# Side-chain replacements in an antibody Fv against trigger factor

A loop tyrosine, flanked by an aspartate and a proline, marked the site on the target, the FKBP-type PPIase domain of trigger factor from Nitratiruptor sp. The binder was an antibody Fv. All structures and outcomes here were computed rather than measured, with each effect reflecting how a predicted interface was rated.

Target sequence: GDLVVIDFKGTLEDGSEIEGGSAQNFELRLGSGQFIPGFEEQVEGMKKGETKTIEVTFPEDYPNKELAGKKANFEVTLHTIKEKEKI

Starting Fv: VH: EVQLVESGGGLVQPGGSLRLSCAASGYTFSYMNIHWVRQAPGKGLEWVGMIAVRYGRTRFNPNFKDRFTISADTSKNTAYLQMNSLRAEDTAVYYCATDFHFHRFLQYWGQGTLVTVSS VL: DIQMTQSPSSLSASVGDRVTITCKSSQSLYLRSYKGNALAWYQQKPGKAPKLLIYWANKLESGVPSRFSGSGSGTDFTLTISSLQPEDFATYYCQQAYRELLTFGQGTKVEIK

Folding the sequences together gives this model.
């Protein structure tokens, strides 16, 4: 559970933007399940100020068939960690 | 298609306990976020809490934190709401629901299960 | 907690009427990050579960008729039904998703006049 502040921008392999897949200064609770599998895990290791391109694949059984099975790239910038998970 | 089916509702006396089940299908269960929302007779909707199944992490409406717990069993594709120290005001239809759209918008709902707390 | 207040609590209307329902939040729901408002609208018929109509304040959920629309920003939001149909007599709820702790408005019942 860390609470982090991120920018992210998601695109499919064809370059099209993913609806609702971009935001700036978004507060994300790691472990919240808001993003598709694989996303939060890759953010968890980022340092303050780091920008990283995250590749994820929408599950084949994803309810939105326009996205199911497709690869997406998210450019993510981690701005700050507002709350750290206790050890 | 995503489907949710609640079960386990019934009549219970004040101070008692009850476990509700939410059986899920139509999407990989471990990727689901399962919310519980209740509705007292003739009243509006009240969010109880949720579990992000993949991570095993829960969030609760503070009004319920000490009496209710949420869990999931991935081998059974089922989430649970354990309710303890029940009171008459806990009488309600309990729904489970899932979110999508990269945010907490509750896209799929079960049919609900009625819990009645009465002497 | 973000409190959500709907008006009116009930209304009576005829088939074909334009209906508006308002929802006011105790703080802004505008997420600069998304350039959007974290608000949803649900329809609930007696004995049934709620159904998502509108998300992000103004986006229509798949399968929802185009006579439904959402508008507003910040703290003030409106659900509009442009021409009320017999199947639209129901209770409507707004819900904020700005914070992790979700809250709903108290509901607006739309009844046959």
């Amino acid at each position: 559970g860390d609470l982090v502040v991120i920018d992210f921008k998601g695109t499919l392999e064809d370059g099209s933007e993913i609806e609702g897949g971009s935001a700036q200064n978004f507060e994300l609770r790691l472990g919240s399940g808001q993003f598709i599998p694989g996303f939060e895990e890759q953010v968890e290791g980022m340092k303050k100020g780091e920008t990283k391109t995250i590749e994820v694949t929408f599950p084949e059984d994803y309810p939105n068939k326009e996205l199911a099975g497709k690869k997406a790239n998210f450019e993510v910038t981690l701005h700050t960690i507002k709350e750290k998970e206790k050890i | 298609e995503v489907q949710l089916v609640e079960s386990g509702g019934g009549l219970v006396q004040p101070g008692g306990s009850l476990r509700l089940s939410c059986a899920a299908s139509g999407y990989t269960f471990s990727y689901m976020n399962i919310h519980w929302v209740r509705q007292a007779p003739g009243k509006g909707l009240e969010w109880v809490g949720m579990i992000a199944v993949r991570y095993g992490r829960t969030r609760f409406n503070p009004n319920f934190k000490d009496r209710f717990t949420i869990s999931a069993d991935t081998s059974k594709n089922t989430a649970y709401l354990q309710m303890n120290s029940l009171r008459a005001e806990d009488t309600a239809v309990y729904y489970c629901a899932t979110d999508f759209h990269f945010h907490r918008f509750l896209q799929y709902w079960g049919q609900g299960t009625l819990v009645t707390v009465s002497s | 907690d973000i409190q959500m207040t709907q008006s009116p609590s009930s209304l009576s209307a005829s088939v074909g009427d334009r209906v508006t329902i308002t929802c006011k939040s105790s703080q802004s729901l505008y997420l600069r990050s998304y350039k959007g408002n974290a608000l949803a609208w649900y329809q609930q018929k007696p004995g049934k579960a709620p159904k998502l109509l509108i998300y992000w304040a103004n986006k229509l959920e798949s399968g929802v008729p185009s006579r439904f629309s959402g508008s507003g920003s910040g703290t003030d939001f409106t659900l509009t039904i442009s021409s009320l149909q017999p199947e639209d007599f129901a209770t409507y709820y707004c819900q904020q998703a700005y914070r992790e702790l979700l809250t709903f408005g108290q509901g607006t019942k739309v009844e046959i006049k």

Binder residues carry H: for the heavy chain or L: for the light chain, and target residues have no prefix. Numbering is sequential along each chain, not by an antibody scheme. Each mutant was made from and compared with the current lead, initially the starting Fv.

## L:Tyr34Ile

L:Tyr34, in CDR-L1, rested against Ala23 and Phe26. The isoleucine mutant scored below the current lead. It could not be placed reliably on the target, perhaps because a branched aliphatic group was a poor substitute for a flat ring.

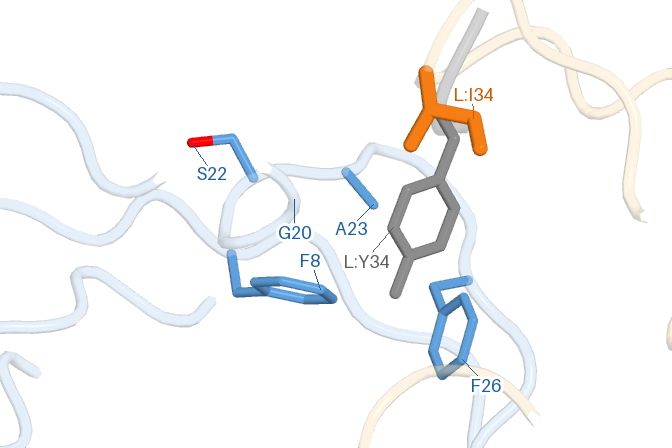
L:Tyr34Ile overlaid on the earlier pose, with the old side chain gray, the new one orange, and target residues including Ala23 and Phe26 blue. Only one of the repeated predictions is pictured each time, with dashes for its possible hydrogen bonds; the text follows the consensus of the predictions, so the two can differ.

## L:Arg99His

In CDR-L3, L:Arg99 had no consistent partner on the target. Histidine scored about level with it and was not kept. The mutant's pose was uncertain, leaving no contacts to interpret.

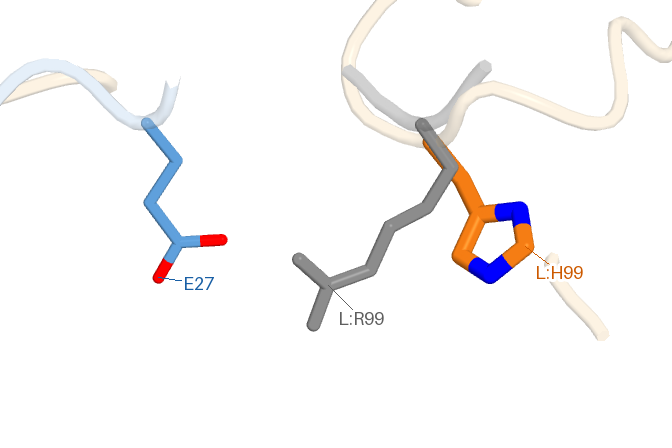
L:Arg99His overlaid on the earlier pose, near Glu27.

## H:Arg57Tyr

H:Arg57 of CDR-H2 lay against Gly31 and formed a salt bridge with Glu85. With tyrosine, the mutant scored above the starting Fv and became the current lead.

The ring met Arg29, Ser32 and Gln34, and the pose shifted. H:Asn33 moved its hydrogen bond from the backbone of Gly33 to that of Gln34, H:Ala52 came against Gln34, and H:Tyr55 left Gly31. A neutral ring probably suited the neighbourhood of Arg29 better than a positive charge, and the regrouping around Gln34 may have outweighed the lost salt bridge.

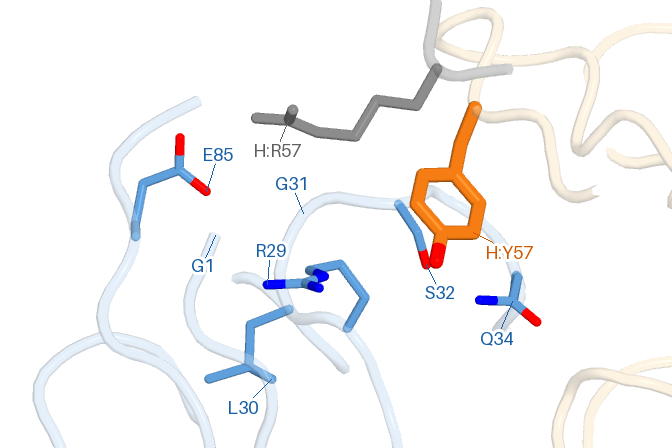
H:Arg57Tyr with Arg29, Gly31, Ser32, Gln34 and Glu85.

## H:Thr28Tyr

H:Thr28, in CDR-H1, hydrogen-bonded to Asp61 through both backbone and side chain. Tyrosine here scored far below the current lead and gave no dependable pose. Threonine holds its hydroxyl close to the main chain, where both can engage one carboxylate, a geometry that the much longer tyrosine probably could not reproduce.

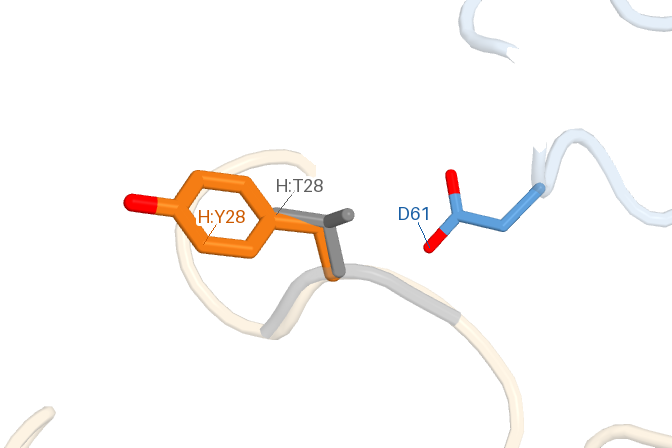
H:Thr28Tyr beside Asp61.

## H:Asn33Glu

H:Asn33 of CDR-H1 touched Gln34 and hydrogen-bonded to its backbone. The glutamate mutant scored far below the current lead. No clear arrangement emerged, but a longer, charged group unable to donate a hydrogen bond was plausibly a poor partner for that backbone.

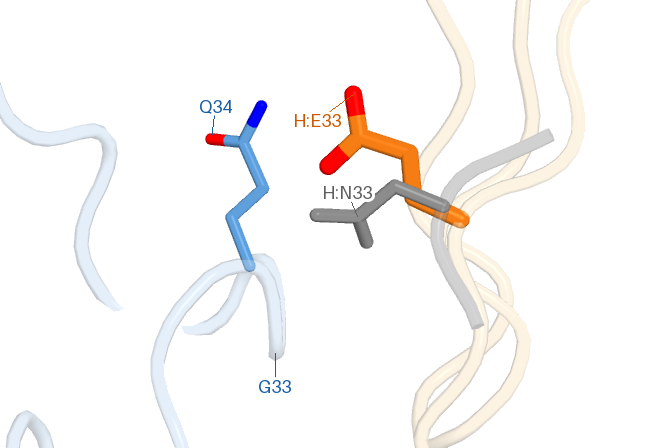
H:Asn33Glu next to Gly33 and Gln34.

## H:Tyr57Phe

This replacement removed the hydroxyl from the ring lying against Arg29, Ser32 and Gln34. The result scored below the current lead. Phenylalanine kept those neighbours, but L:Glu100 lost a hydrogen bond to Gln34, L:Tyr34 lost contact with Lys9, and H:Arg59 came near the similarly charged Arg29. The hydroxyl may have helped to organize this polar region.

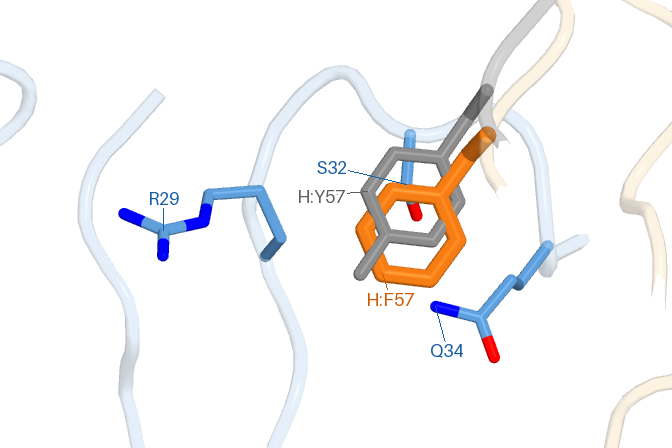
H:Tyr57Phe among Arg29, Ser32 and Gln34.

## H:Ala52Gln

The small H:Ala52, in CDR-H2, sat against Gln34. Enlarging it to glutamine gave a mutant that scored far below the current lead. Its placement was unresolved, and the likeliest cause was too little room beside the target loop.

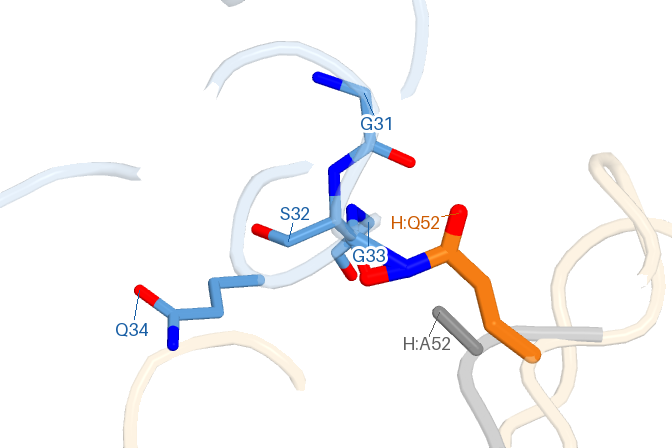
H:Ala52Gln by the loop from Gly31 to Gln34.

## H:Tyr27Met

H:Tyr27 of CDR-H1 spanned Pro59, Asp61, Tyr62 and Pro63. Methionine scored far below it, with no trustworthy pose. Aromatic faces stack well on proline rings, and a flexible chain presumably lacked that broad, rigid surface.

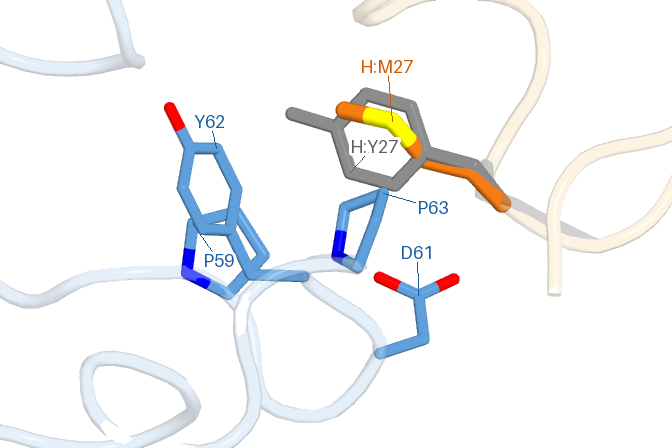
H:Tyr27Met with Pro59, Asp61, Tyr62 and Pro63.

## H:Asn33Gln

Here the amide that bonded to the Gln34 backbone was extended by one methylene. The mutant scored below the current lead.

Glutamine preserved the local contacts, while H:Tyr108 reached Pro63 and L:Lys59 leaned on Glu19. However, hydrogen bonds disappeared between H:Phe100 and Tyr62, and from H:Arg104 to Glu27 and Gln34. The extra length may have held its own bond at the cost of displacing CDR-H3.

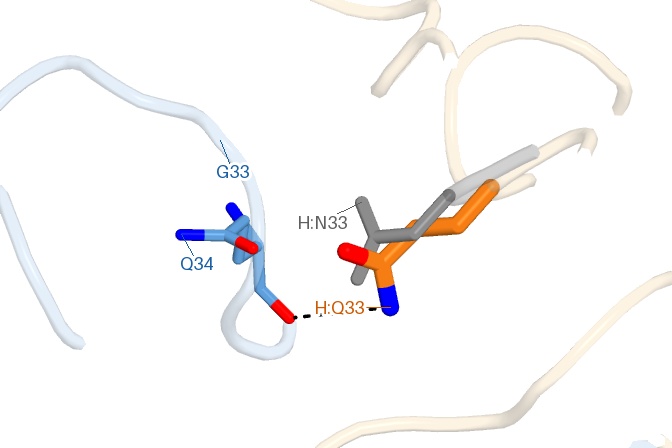
H:Asn33Gln alongside Gly33 and Gln34.

## H:Phe102Val

From CDR-H3, H:Phe102 entered a hydrophobic pocket lined by Phe8, Phe35, Ile36, Phe39, Phe58 and Phe74. The valine mutant scored far below the current lead and could not be positioned with confidence. Although nonpolar, the short, β-branched valine probably did not reach deep enough.

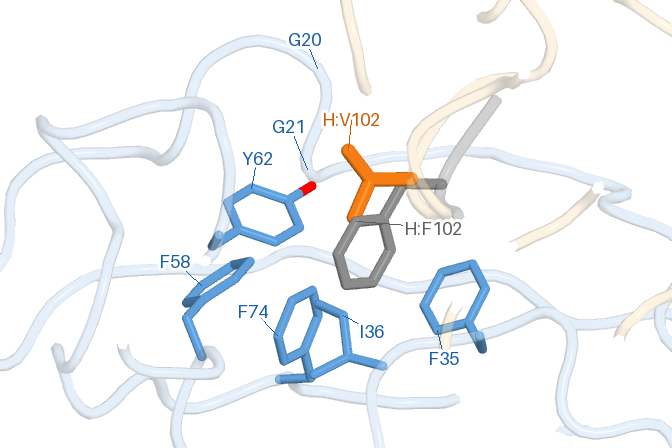
H:Phe102Val amid Phe35, Ile36, Phe58, Tyr62 and Phe74.

## H:Gly26Arg

H:Gly26, in CDR-H1, only grazed Asp61. Arginine scored far below glycine and left the pose in doubt. So marginal a contact did not explain the loss, though the loop may have needed a backbone conformation that favors glycine.

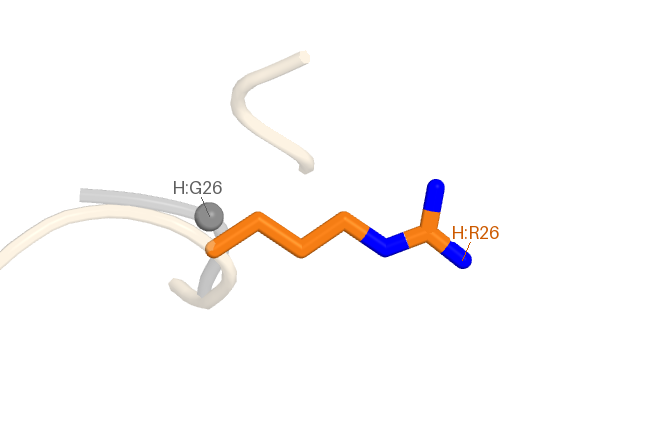
H:Gly26Arg, with no target residue close enough to be drawn.

## H:His101Ile

H:His101 of CDR-H3 hydrogen-bonded to the Gln34 backbone while nestling among Gln34, Phe35, Ile36 and Tyr62. With isoleucine, the design scored far below the current lead and yielded no reliable complex. The position apparently depended on a flat ring, a polar bonding atom or both, and isoleucine offered neither.

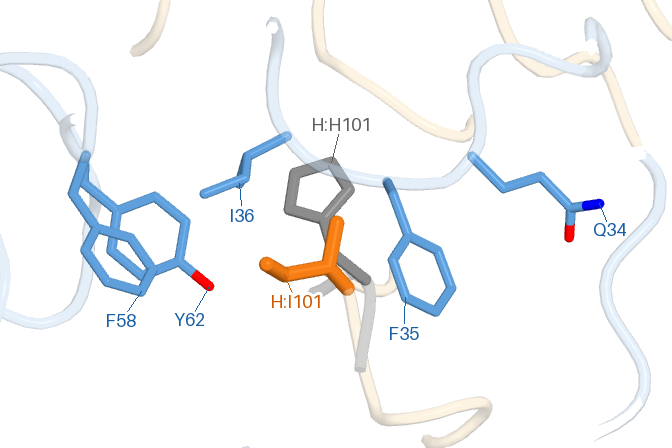
H:His101Ile with Gln34, Phe35, Ile36 and Tyr62.

## H:Phe100Leu

H:Phe100, also in CDR-H3, lay on Pro63 and bonded to Tyr62 through its own backbone. The leucine mutant scored above the current lead and took its place. Both interactions survived, and H:Tyr108 now touched Pro63 too. The smaller hydrophobic group may have let the loop settle more comfortably around the proline.

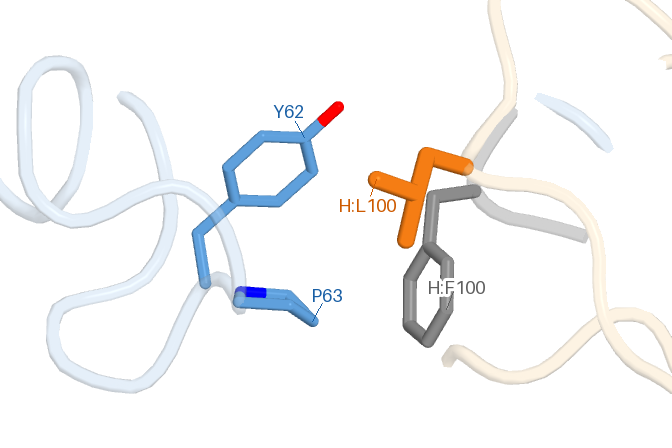
H:Phe100Leu beside Tyr62 and Pro63.

## H:Asn33Glu alongside H:Leu100

Glutamate was tried again in the new background, where H:Asn33 still touched Gln34 and bonded to its backbone. It scored far below the current lead, once more without a settled pose. The repetition suggested a local mismatch that the CDR-H3 replacement could not offset.

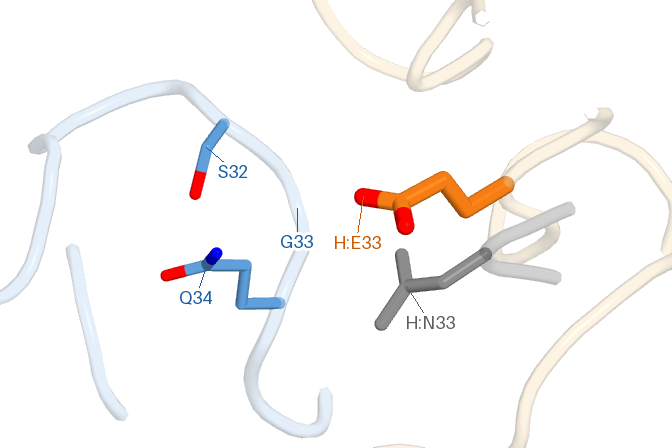
H:Asn33Glu near Ser32, Gly33 and Gln34.

## L:Tyr34Trp

By now L:Tyr34 rested on Ser22 and hydrogen-bonded to its backbone. Tryptophan scored roughly even with the current lead and was not adopted. The indole found no lasting partner, while H:His101 gained contact with Gln34. The Ser22 interaction therefore seemed dispensable.

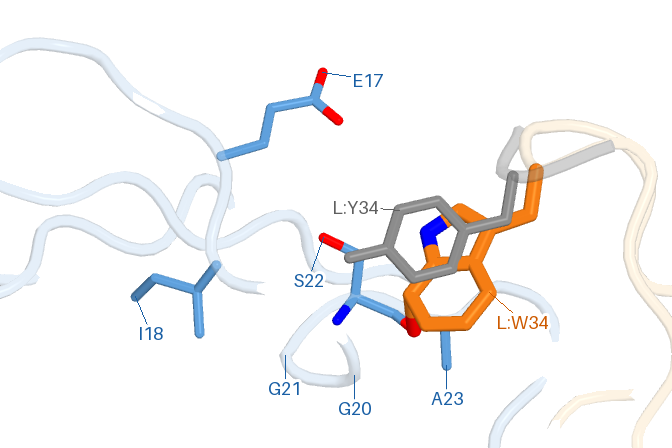
L:Tyr34Trp by Gly20, Gly21, Ser22 and Ala23.

## H:Tyr27Arg

Arginine replaced the ring covering Pro59, Asp61, Tyr62 and Pro63. This mutant scored far below the current lead, and its orientation was uncertain. Any attraction to Asp61 apparently failed to compensate for the missing aromatic face, in keeping with the methionine result.

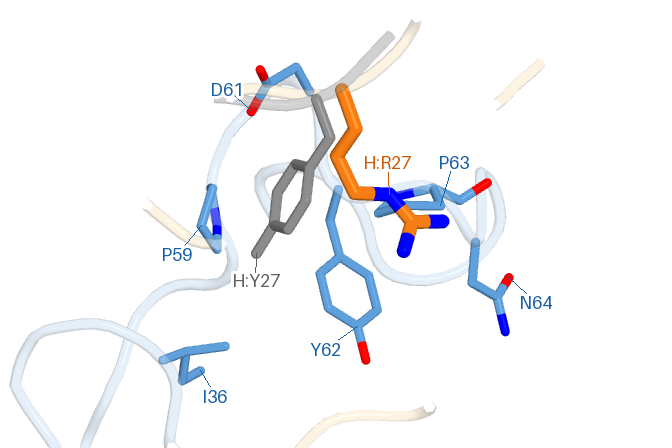
H:Tyr27Arg overlaid on the earlier pose, with Pro59, Asp61, Tyr62 and Pro63.

## L:Tyr34Phe

This replacement took the hydroxyl from L:Tyr34, which bonded to the Ser22 backbone. The mutant scored about the same as the current lead, so tyrosine stayed. Phenylalanine lay against Ser22 and Gln24. Various aromatic rings seemed acceptable here, although the aliphatic comparison, isoleucine, predated the shift in pose.

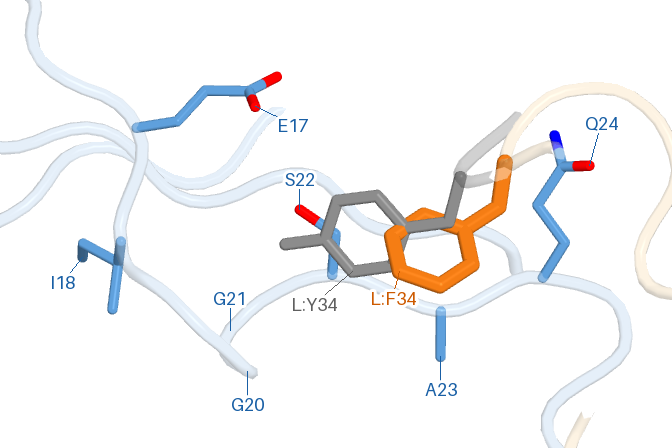
L:Tyr34Phe near Ser22, Ala23 and Gln24.

## H:Phe102Leu

H:Phe102 still occupied its pocket, touching Phe8, Gly21, Phe35, Ile36, Phe39, Phe58 and Phe74. The leucine mutant scored far above the current lead and was kept.

Leucine contacted only Ile36, Phe58 and Phe74. Elsewhere, H:Leu100 came against Tyr62, L:Trp56 met Ala23, and L:Tyr98 formed a backbone-to-backbone hydrogen bond with Glu27. Salt bridges from H:Arg54 to Glu41 and from L:Lys59 to Glu19 were lost, as was the packing of L:Tyr34 against Ser22. Longer than valine but less bulky than phenylalanine, leucine may have reached into the pocket while letting the surrounding loops seat better.

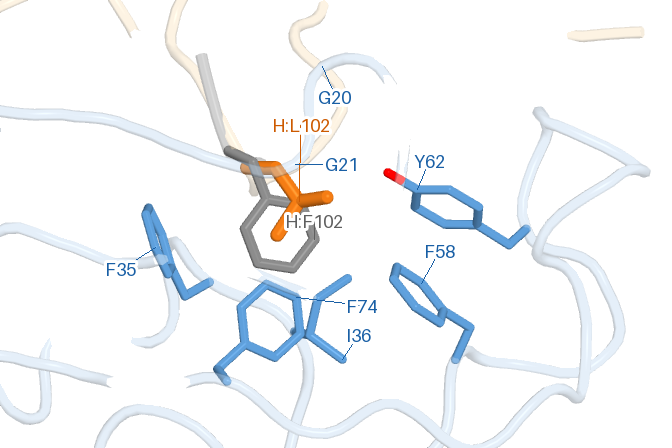
H:Phe102Leu amid Phe35, Ile36, Phe58 and Phe74.

## The Fv with H:Arg57Tyr, H:Phe100Leu and H:Phe102Leu

The best design overall carried these three replacements. It scored far above the starting Fv, and its interface was predicted with confidence.

Final Fv: VH: EVQLVESGGGLVQPGGSLRLSCAASGYTFSYMNIHWVRQAPGKGLEWVGMIAVRYGYTRFNPNFKDRFTISADTSKNTAYLQMNSLRAEDTAVYYCATDLHLHRFLQYWGQGTLVTVSS VL: DIQMTQSPSSLSASVGDRVTITCKSSQSLYLRSYKGNALAWYQQKPGKAPKLLIYWANKLESGVPSRFSGSGSGTDFTLTISSLQPEDFATYYCQQAYRELLTFGQGTKVEIK

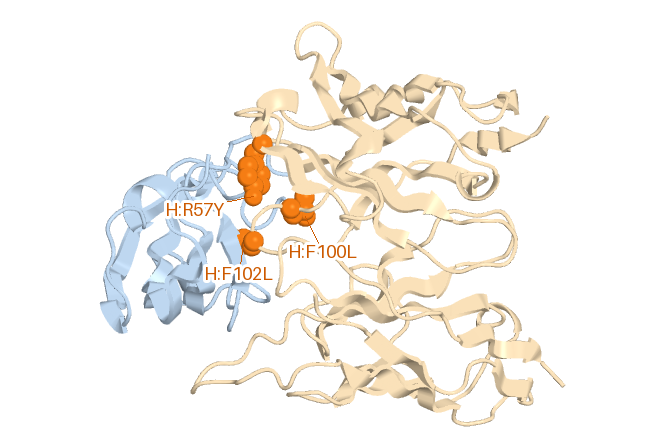
The whole final complex, with the target pale blue, the binder pale orange, and side chains that differ from the start as orange spheres.

## What the target asked of a binder

The predictions favored a CDR-H3 of medium-sized hydrophobic groups around a polar ring: leucine at H:102 for the pocket of Ile36, Phe58 and Phe74, leucine at H:100 against Tyr62 and Pro63, and histidine between them. Along the loop from Pro59 to Pro63, they favored the aromatic face of H:Tyr27 and the short hydroxyl-bearing H:Thr28, preceded by H:Gly26. Around Gln34, they preferred a short neutral amide at H:33, a small residue at H:52 and tyrosine, hydroxyl included, at H:57. L:34 accepted different aromatic rings, and L:99 tolerated histidine.

The models argued against a short side chain in the pocket, extra length or negative charge at H:33, bulk at H:26, H:28 or H:52, and loss of the ring at H:27 or H:101. Predicted binding appeared to depend more on fitted shapes and backbone hydrogen bonds than on salt bridges or the largest possible side chain.